# Designing a nanobody against an RHS repeat protein

Our target is an RHS repeat domain-containing protein from Bacillota: MYDDDNRLIEVKNASGATIASFTYDQLGRRISKTTSNGTIYYHYDGDSNQVLYETDANNNIVAEYTWDVHDRPVTMTRNGTTYYYYVNGHGDVTALTDANGNVVA

Our starting nanobody, numbered sequentially along its chain, is: QVQLVESGGALVQPGGSLRLSCAASGFTVGDYLTRWYRQAPGKEREWVAGMYGPSGSTSYEDSVKGRFTISRDDARNTVYLQMNSLKPEDTAVYYCNVLRRRRYWGQGTQVTVSS

This is the structural model for those sequences.
């Protein structure tokens, strides 16, 4: 299901039950995602599209991100573990590695 | 340029109180995640308290809950850590941190809790 600005606001399973829903700010950026596991809130660098961190409904930090001067992602930290982005010459993320360089996604 | 300058570290007796300040420039403290960390000799730097940008929501490490309070003064662009009921295990260098595109750290301020 999409809103009037063609943004994804709800995902349903085959039985018609909602499995995810989303909210957006005035700039069109996603500010929340709600699933059966709870709600995640996204926090940005000023008016940019770069997410700096995500929180749960209890204000716990669940992810943190760093970005280079060209707005490409550099790291993601989850559950105390830092992962590193690899980006090709077109700006596409091609890999995510752990601190030892092992590909994890 | 983003800069963070901590101050207020001192020698205090157990049970005493101390207020640390983190004066910020190059960004507005109310717009970003700001946190206090501490590092005791021979130990890893550990998170102490955080204040979440525009919401002003706060979070604390379990061992400091009820004793420490993070706050900010938007007019002075400064973050504070009020530390009450201090214990010898609170002895550390205390660091202010902000998360903007990357992590920025201050130089730290020494807190020593000793009789």
């Amino acid at each position: 299901m999409y809103d009037d600005d063609n943004r994804l606001i709800e995902v349903k399973n085959a039985s018609g039950a909602t499995i995810a829903s989303f909210t957006y700010d005035q700039l069109g950026r996603r500010i929340s995602k709600t699933t059966s596991n709870g709600t995640i809130y996204y926090h940005y660098d000023g008016d940019s599209n770069q997410v700096l961190y995500e929180t749960d409904a209890n204000n716990n930090i669940v992810a943190e991100y760093t970005w280079d001067v060209h707005d490409r992602p550099v790291t993601m930290t989850r559950n105390g573990t830092t992962y590193y982005y690899y980006v090709n010459g077109h700006g596409d993320v091609t890999a995510l590695t752990d601190a030892n360089g092992n590909v994890v996604a | 340029q983003v800069q963070l300058v901590e101050s207020g570290g001192a020698l205090v007796q157990p049970g005493g109180s101390l207020r640390l300040s983190c004066a910020a420039s190059g960004f507005t403290v109310g717009d970003y995640l700001t946190r206090w960390y501490r590092q005791a000799p021979g130990k890893e730097r550990e998170w102490v308290a955080g204040m979440y940008g525009p919401s002003g929501s706060t979070s604390y490490e379990d061992s400091v809950k009820g004793r420490f309070t993070i706050s900010r003064d938007d007019a002075r662009n400064t973050v504070y850590l009020q530390m009450n009921s201090l214990k010898p295990e609170d002895t550390a260098v205390y660091y202010c941190n902000v998360l903007r595109r990357r992590r920025y750290w201050g130089q730290g301020t020494q807190v020593t809790v000793s009789s």

Every structure and every shift in binding here comes from computation, not from experiment.

## CDR2 and CDR3

Let's begin with Y52W and R102N. The nanobody's Y52, in CDR2, rests against target N59 and I61 and hydrogen-bonds to the N59 backbone, while R102, in CDR3, grazes target T66. The calculation disfavors the pair, so we keep the parent. The variant has no reliable placement on the target. Tryptophan may be too bulky here, but we cannot separate the two mutations.

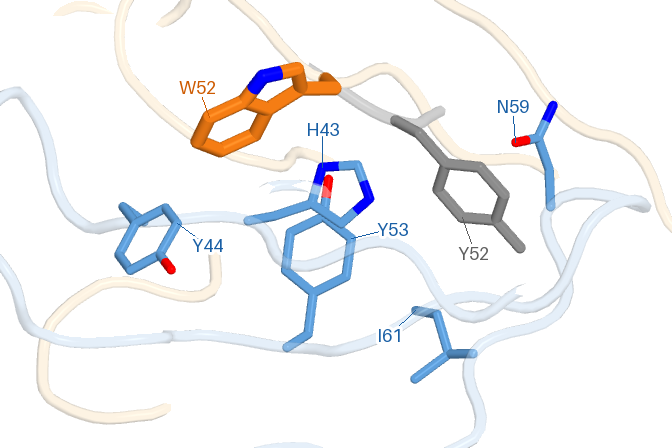
Y52W, with the old side chain gray, the new one orange, and target residues including Y53, N59 and I61 blue. Each close-up shows one of several predicted models, with close polar atoms joined by dashes; the text counts only contacts that most of the models share.

Now take R100K with R103H. In CDR3, R100 brushes target D45 and L52, and R103 forms a salt bridge with target E64. The modelled interface improves, and this becomes our parent. K100 makes a salt bridge with D45, H103 only skims target E64 and T66, and the binder's Y52 loses its hydrogen bond. With contacts both gained and lost, the cause is unclear.

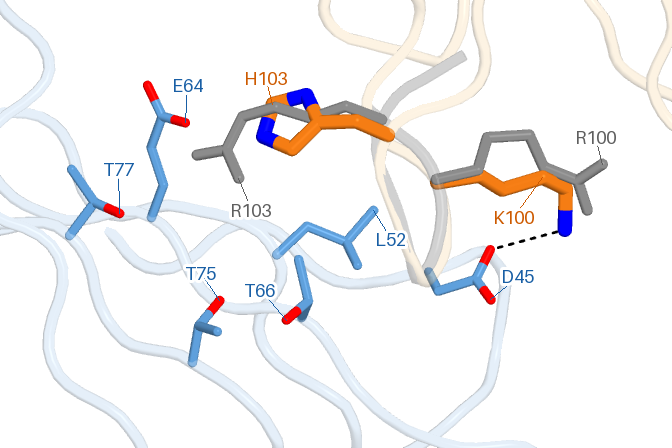
R100K and R103H near target D45, L52, E64 and T66.

## Around target I61 and E64

Next come R35D and Y52H. R35, in CDR1, pairs its positive charge with target E64, and Y52 still lies against target N59 and I61. By the model, this variant is far less likely to bind, and we drop it. No dependable pose emerges. An aspartate facing a glutamate would plausibly be repelled, though the histidine may contribute.

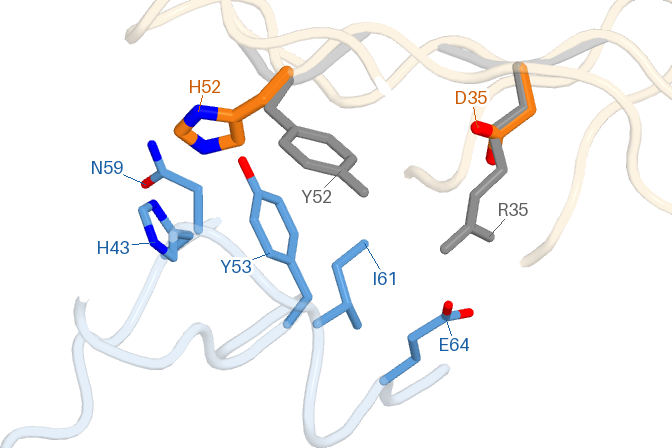
R35D and Y52H laid onto the parent's pose, near target N59, I61 and E64.

What about Y52I alone, replacing that same ring beside target N59 and I61? It is strongly favored by the calculation, and we carry it forward. I52 keeps both neighbors and also packs against target Y53. The likely lesson is shape: a compact, branched side chain seems to fit this patch better than a large ring.

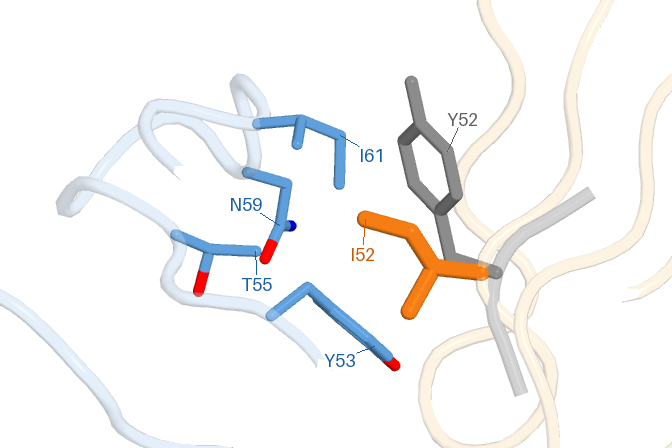
Y52I among target Y53, T55, N59 and I61.

R35Y takes away the arginine that bridges to target E64. Predicted affinity is about unchanged, so the parent stays. Y35 hydrogen-bonds to E64 and leans on both that residue and target I61. Apparently a hydrogen bond with added packing can stand in for the charge pair.

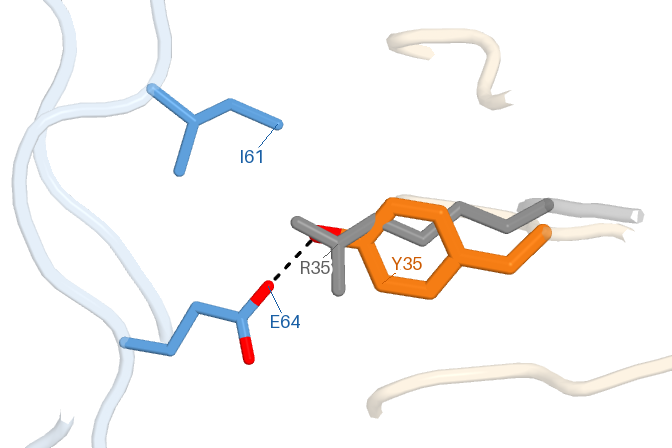
R35Y beside target I61 and E64.

## CDR3 and its neighbors

K100R and H103R restore the original arginines, where K100 pairs with target D45 and H103 lightly meets target E64 and T66. This is expected to reduce affinity, and we keep K100 and H103. Yet R100 forms a salt bridge with D45, and R103 forms one with E64. The contacts do not explain the result, which is a warning against judging a design by its salt bridges.

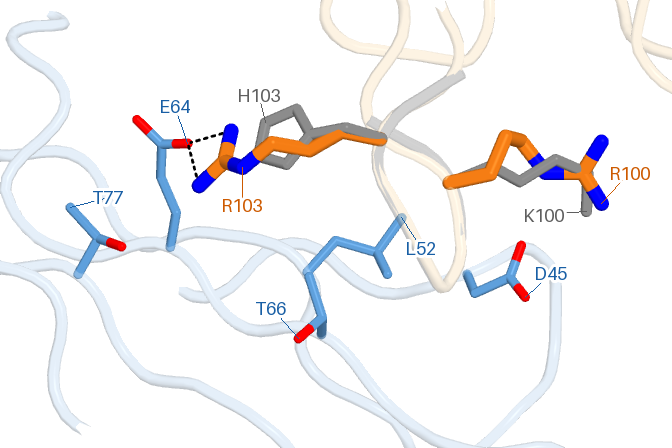
K100R and H103R with target D45, L52, E64 and T66.

Consider R35K with R101Y. R35 is the partner of target E64. R101 bridges to target D71, hydrogen-bonds to target Q50 and the D68 backbone, and joins its own backbone to that of target W67. The modelled interface deteriorates sharply, and neither mutation is kept. The nanobody cannot be placed with confidence. Lysine's shorter reach or tyrosine's rigid ring could be responsible.

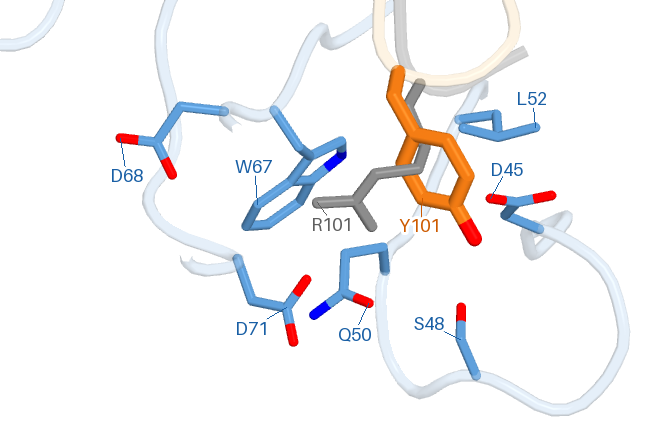
R101Y laid onto the parent's pose, near target Q50, W67, D68 and D71.

In the variant with P54L and R102N, the old proline just reaches target Y53, and the old arginine just reaches target T66. The calculation has no real preference, so the parent stands. L54 finds no steady contact, and N102 still grazes T66. Elsewhere, target Y53 gains a hydrogen bond from the binder's G53 backbone and packing from its L99. Since R102N seems tolerable here, Y52W becomes the likelier cause of our first result.

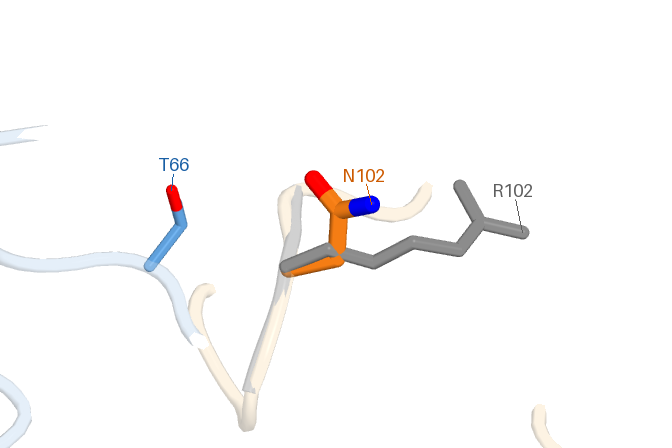
R102N next to target T66.

Now we combine S55P and R101M. S55, in CDR2, hardly meets target N59, while R101 has its polar links to target Q50, W67, D68 and D71. The pair is expected to enhance affinity, and it becomes the parent. P55 settles against N59. M101 keeps the backbone hydrogen bond with W67 and lies along target W67, D68 and V69. The binder also gains hydrogen bonds from its G53 backbone to target Y53 and from S57 to target N59. Proline may steady CDR2 while methionine supplies flexible, nonpolar packing, but neither can claim the credit alone.

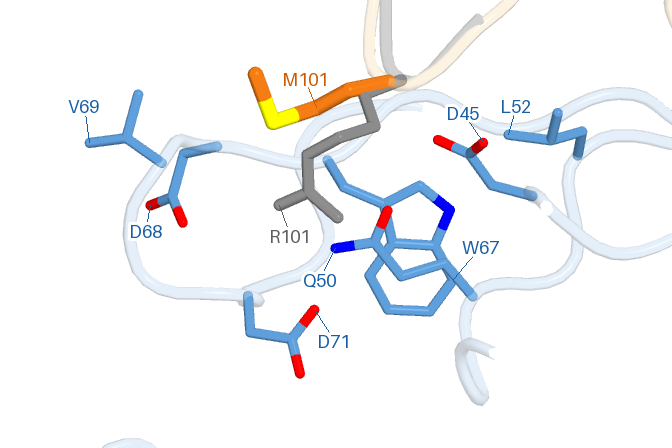
R101M with target Q50, W67, D68, V69 and D71.

## Facing target E64

R35F again replaces the arginine paired with target E64. This is expected to hurt badly, so R35 stays. The model finds no convincing bound arrangement. Recall that tyrosine is tolerated here, albeit in an earlier parent. Phenylalanine lacks only its hydroxyl, which suggests that E64 needs a hydrogen-bond donor opposite it.

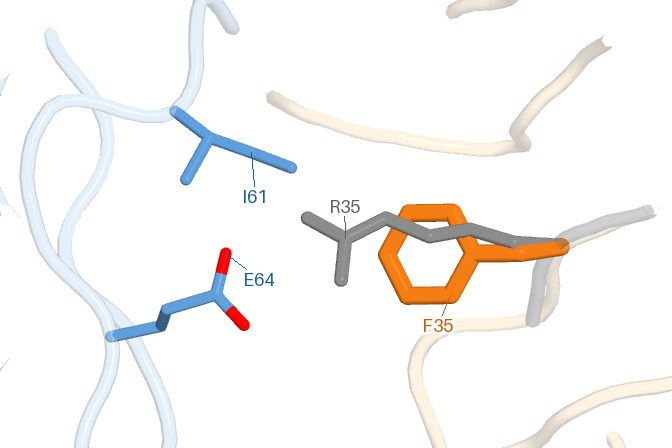
R35F laid onto the parent's pose, beside target I61 and E64.

H103D changes a residue with only glancing contact to target E64 and T66. The calculation strongly disfavors it, and we retain histidine. There is no trustworthy pose to inspect, but repulsion from E64 is a reasonable guess. Even a position that contributes little contact can be sensitive to charge.

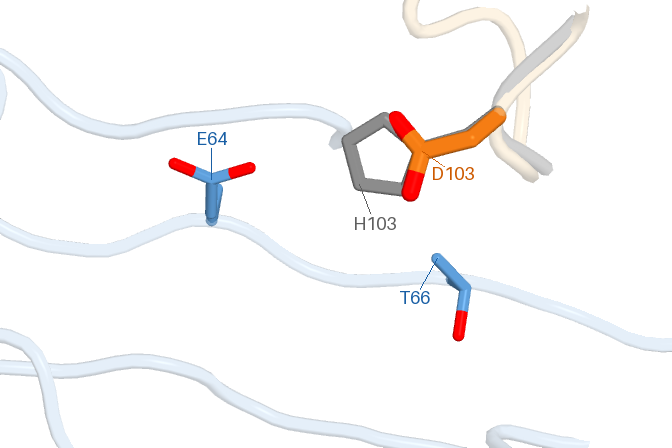
H103D laid onto the parent's pose, near target E64 and T66.

Take I52L with L99V. I52 sits against target Y53, N59 and I61, and L99, in CDR3, against target L52 and E64. The modelled interface deteriorates greatly, and we discard both. The new leucine keeps the same neighbors, but V99 only skims target L52, E64 and Y65, and the binder's G53 loses its hydrogen bond. Valine is probably too short, though altered branching at position 52 could also disturb CDR2.

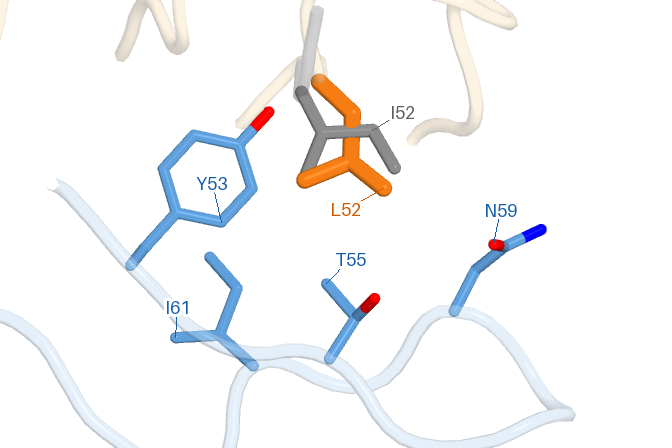
I52L among target Y53, T55, N59 and I61.

## Around target D45 and L52

Y32L changes a CDR1 tyrosine that hydrogen-bonds to target D45 and packs against target D45 and L52. The variant is much less likely to bind, by the model, so Y32 remains. L32 merely brushes L52, and new packing of the binder's K100 on D45 does not compensate. Both the ring's reach and its hydroxyl may matter.

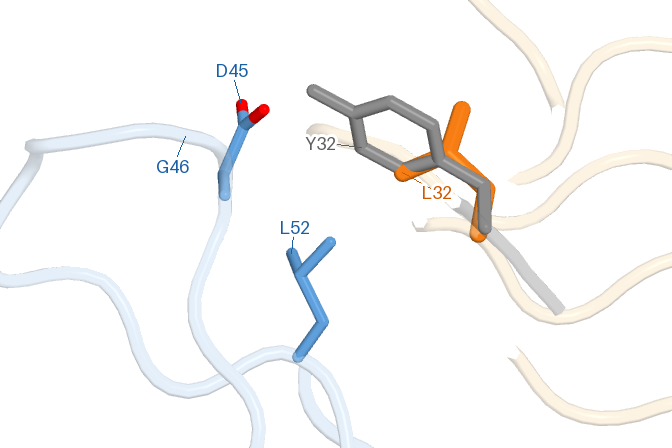
Y32L near target D45, G46 and L52.

The next variant pairs Y32L with S57N. Y32 has the contacts we just saw, and S57 rests on target N59 and hydrogen-bonds to it. Together they are expected to reduce affinity substantially, leaving the parent in place. Both new residues make only faint contact, although K100 packs against target D45 and H103 gains a hydrogen bond to target E64. Y32L could account for the loss, so the cost of S57N is uncertain.

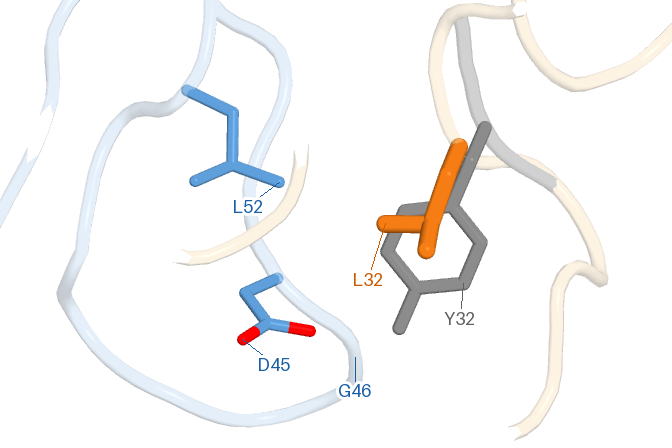
Y32L in this variant, with target D45, G46 and L52.

R35W and K100N replace the residues that form salt bridges with target E64 and D45, respectively. This pair is heavily disfavored by the calculation and is set aside. Its position on the target is unresolved. Removing positive charge opposite an acidic surface is a plausible cause, as is tryptophan's bulk.

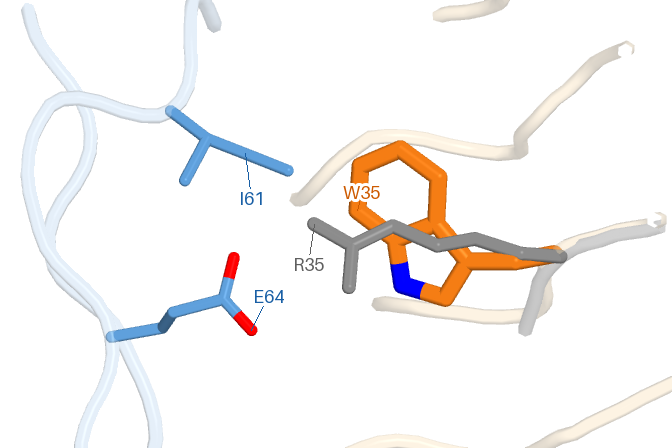
R35W laid onto the parent's pose, beside target I61 and E64.

With L99F and K100R, we change the leucine lying against target L52 and E64 and the lysine paired with target D45. These mutations are expected to hurt considerably, and the parent is unchanged. No well-defined complex is predicted. Phenylalanine may crowd the interface, but R100 appears in an earlier disfavored variant too, so either could contribute.

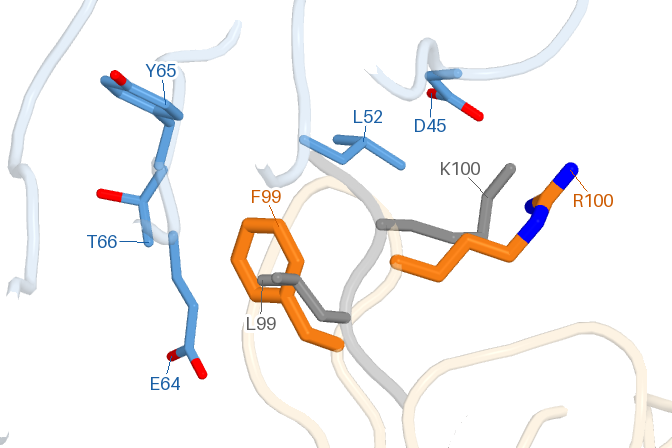
L99F and K100R near target D45, L52, E64 and Y65.

## The whole interface

The best design carries Y52I, S55P, R100K, R101M and R103H. The calculation favors it far above the start, although its predicted interface is only moderately confident.

Its sequence is: QVQLVESGGALVQPGGSLRLSCAASGFTVGDYLTRWYRQAPGKEREWVAGMIGPPGSTSYEDSVKGRFTISRDDARNTVYLQMNSLKPEDTAVYYCNVLKMRHYWGQGTQVTVSS

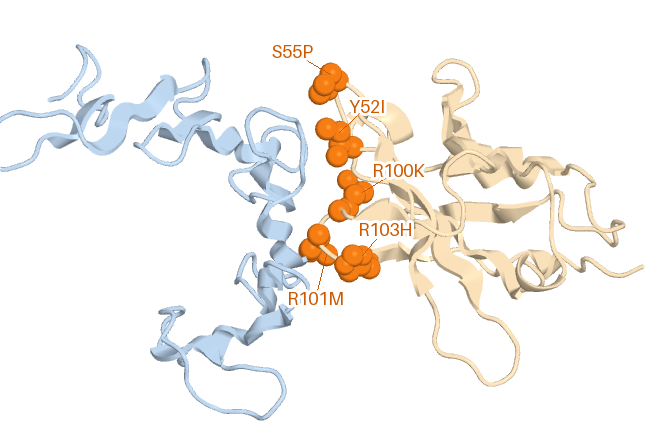
The final complex, with the target pale blue, the binder pale orange, and side chains that differ from the start as orange spheres.

So what does this target want? Opposite its acidic residues, the predictions favor positive charges and hydrogen-bond donors: binder Y32 and K100 for target D45, and R35 for target E64, with tyrosine a comparable alternative at 35.

Elsewhere they favor closely fitted packing. Binder L33 and I52 cover target Y53 and I61, the G53 backbone bonds to target Y53, and P55 and S57 meet target N59. In CDR3, L99 reaches target L52 and E64, and M101 lies along target W67 to V69, with a backbone hydrogen bond to W67. The evidence is most direct at binder positions 32, 35, 52 and 103, where single mutations isolate an effect.

The predictions argue against acidic residues near target E64, a ring with no donor at binder position 35, and leucine in place of Y32. More tentatively, because those mutations come in pairs, they also favor keeping large rings out of positions 52, 99 and 101, and keeping a side chain of leucine's size at 99.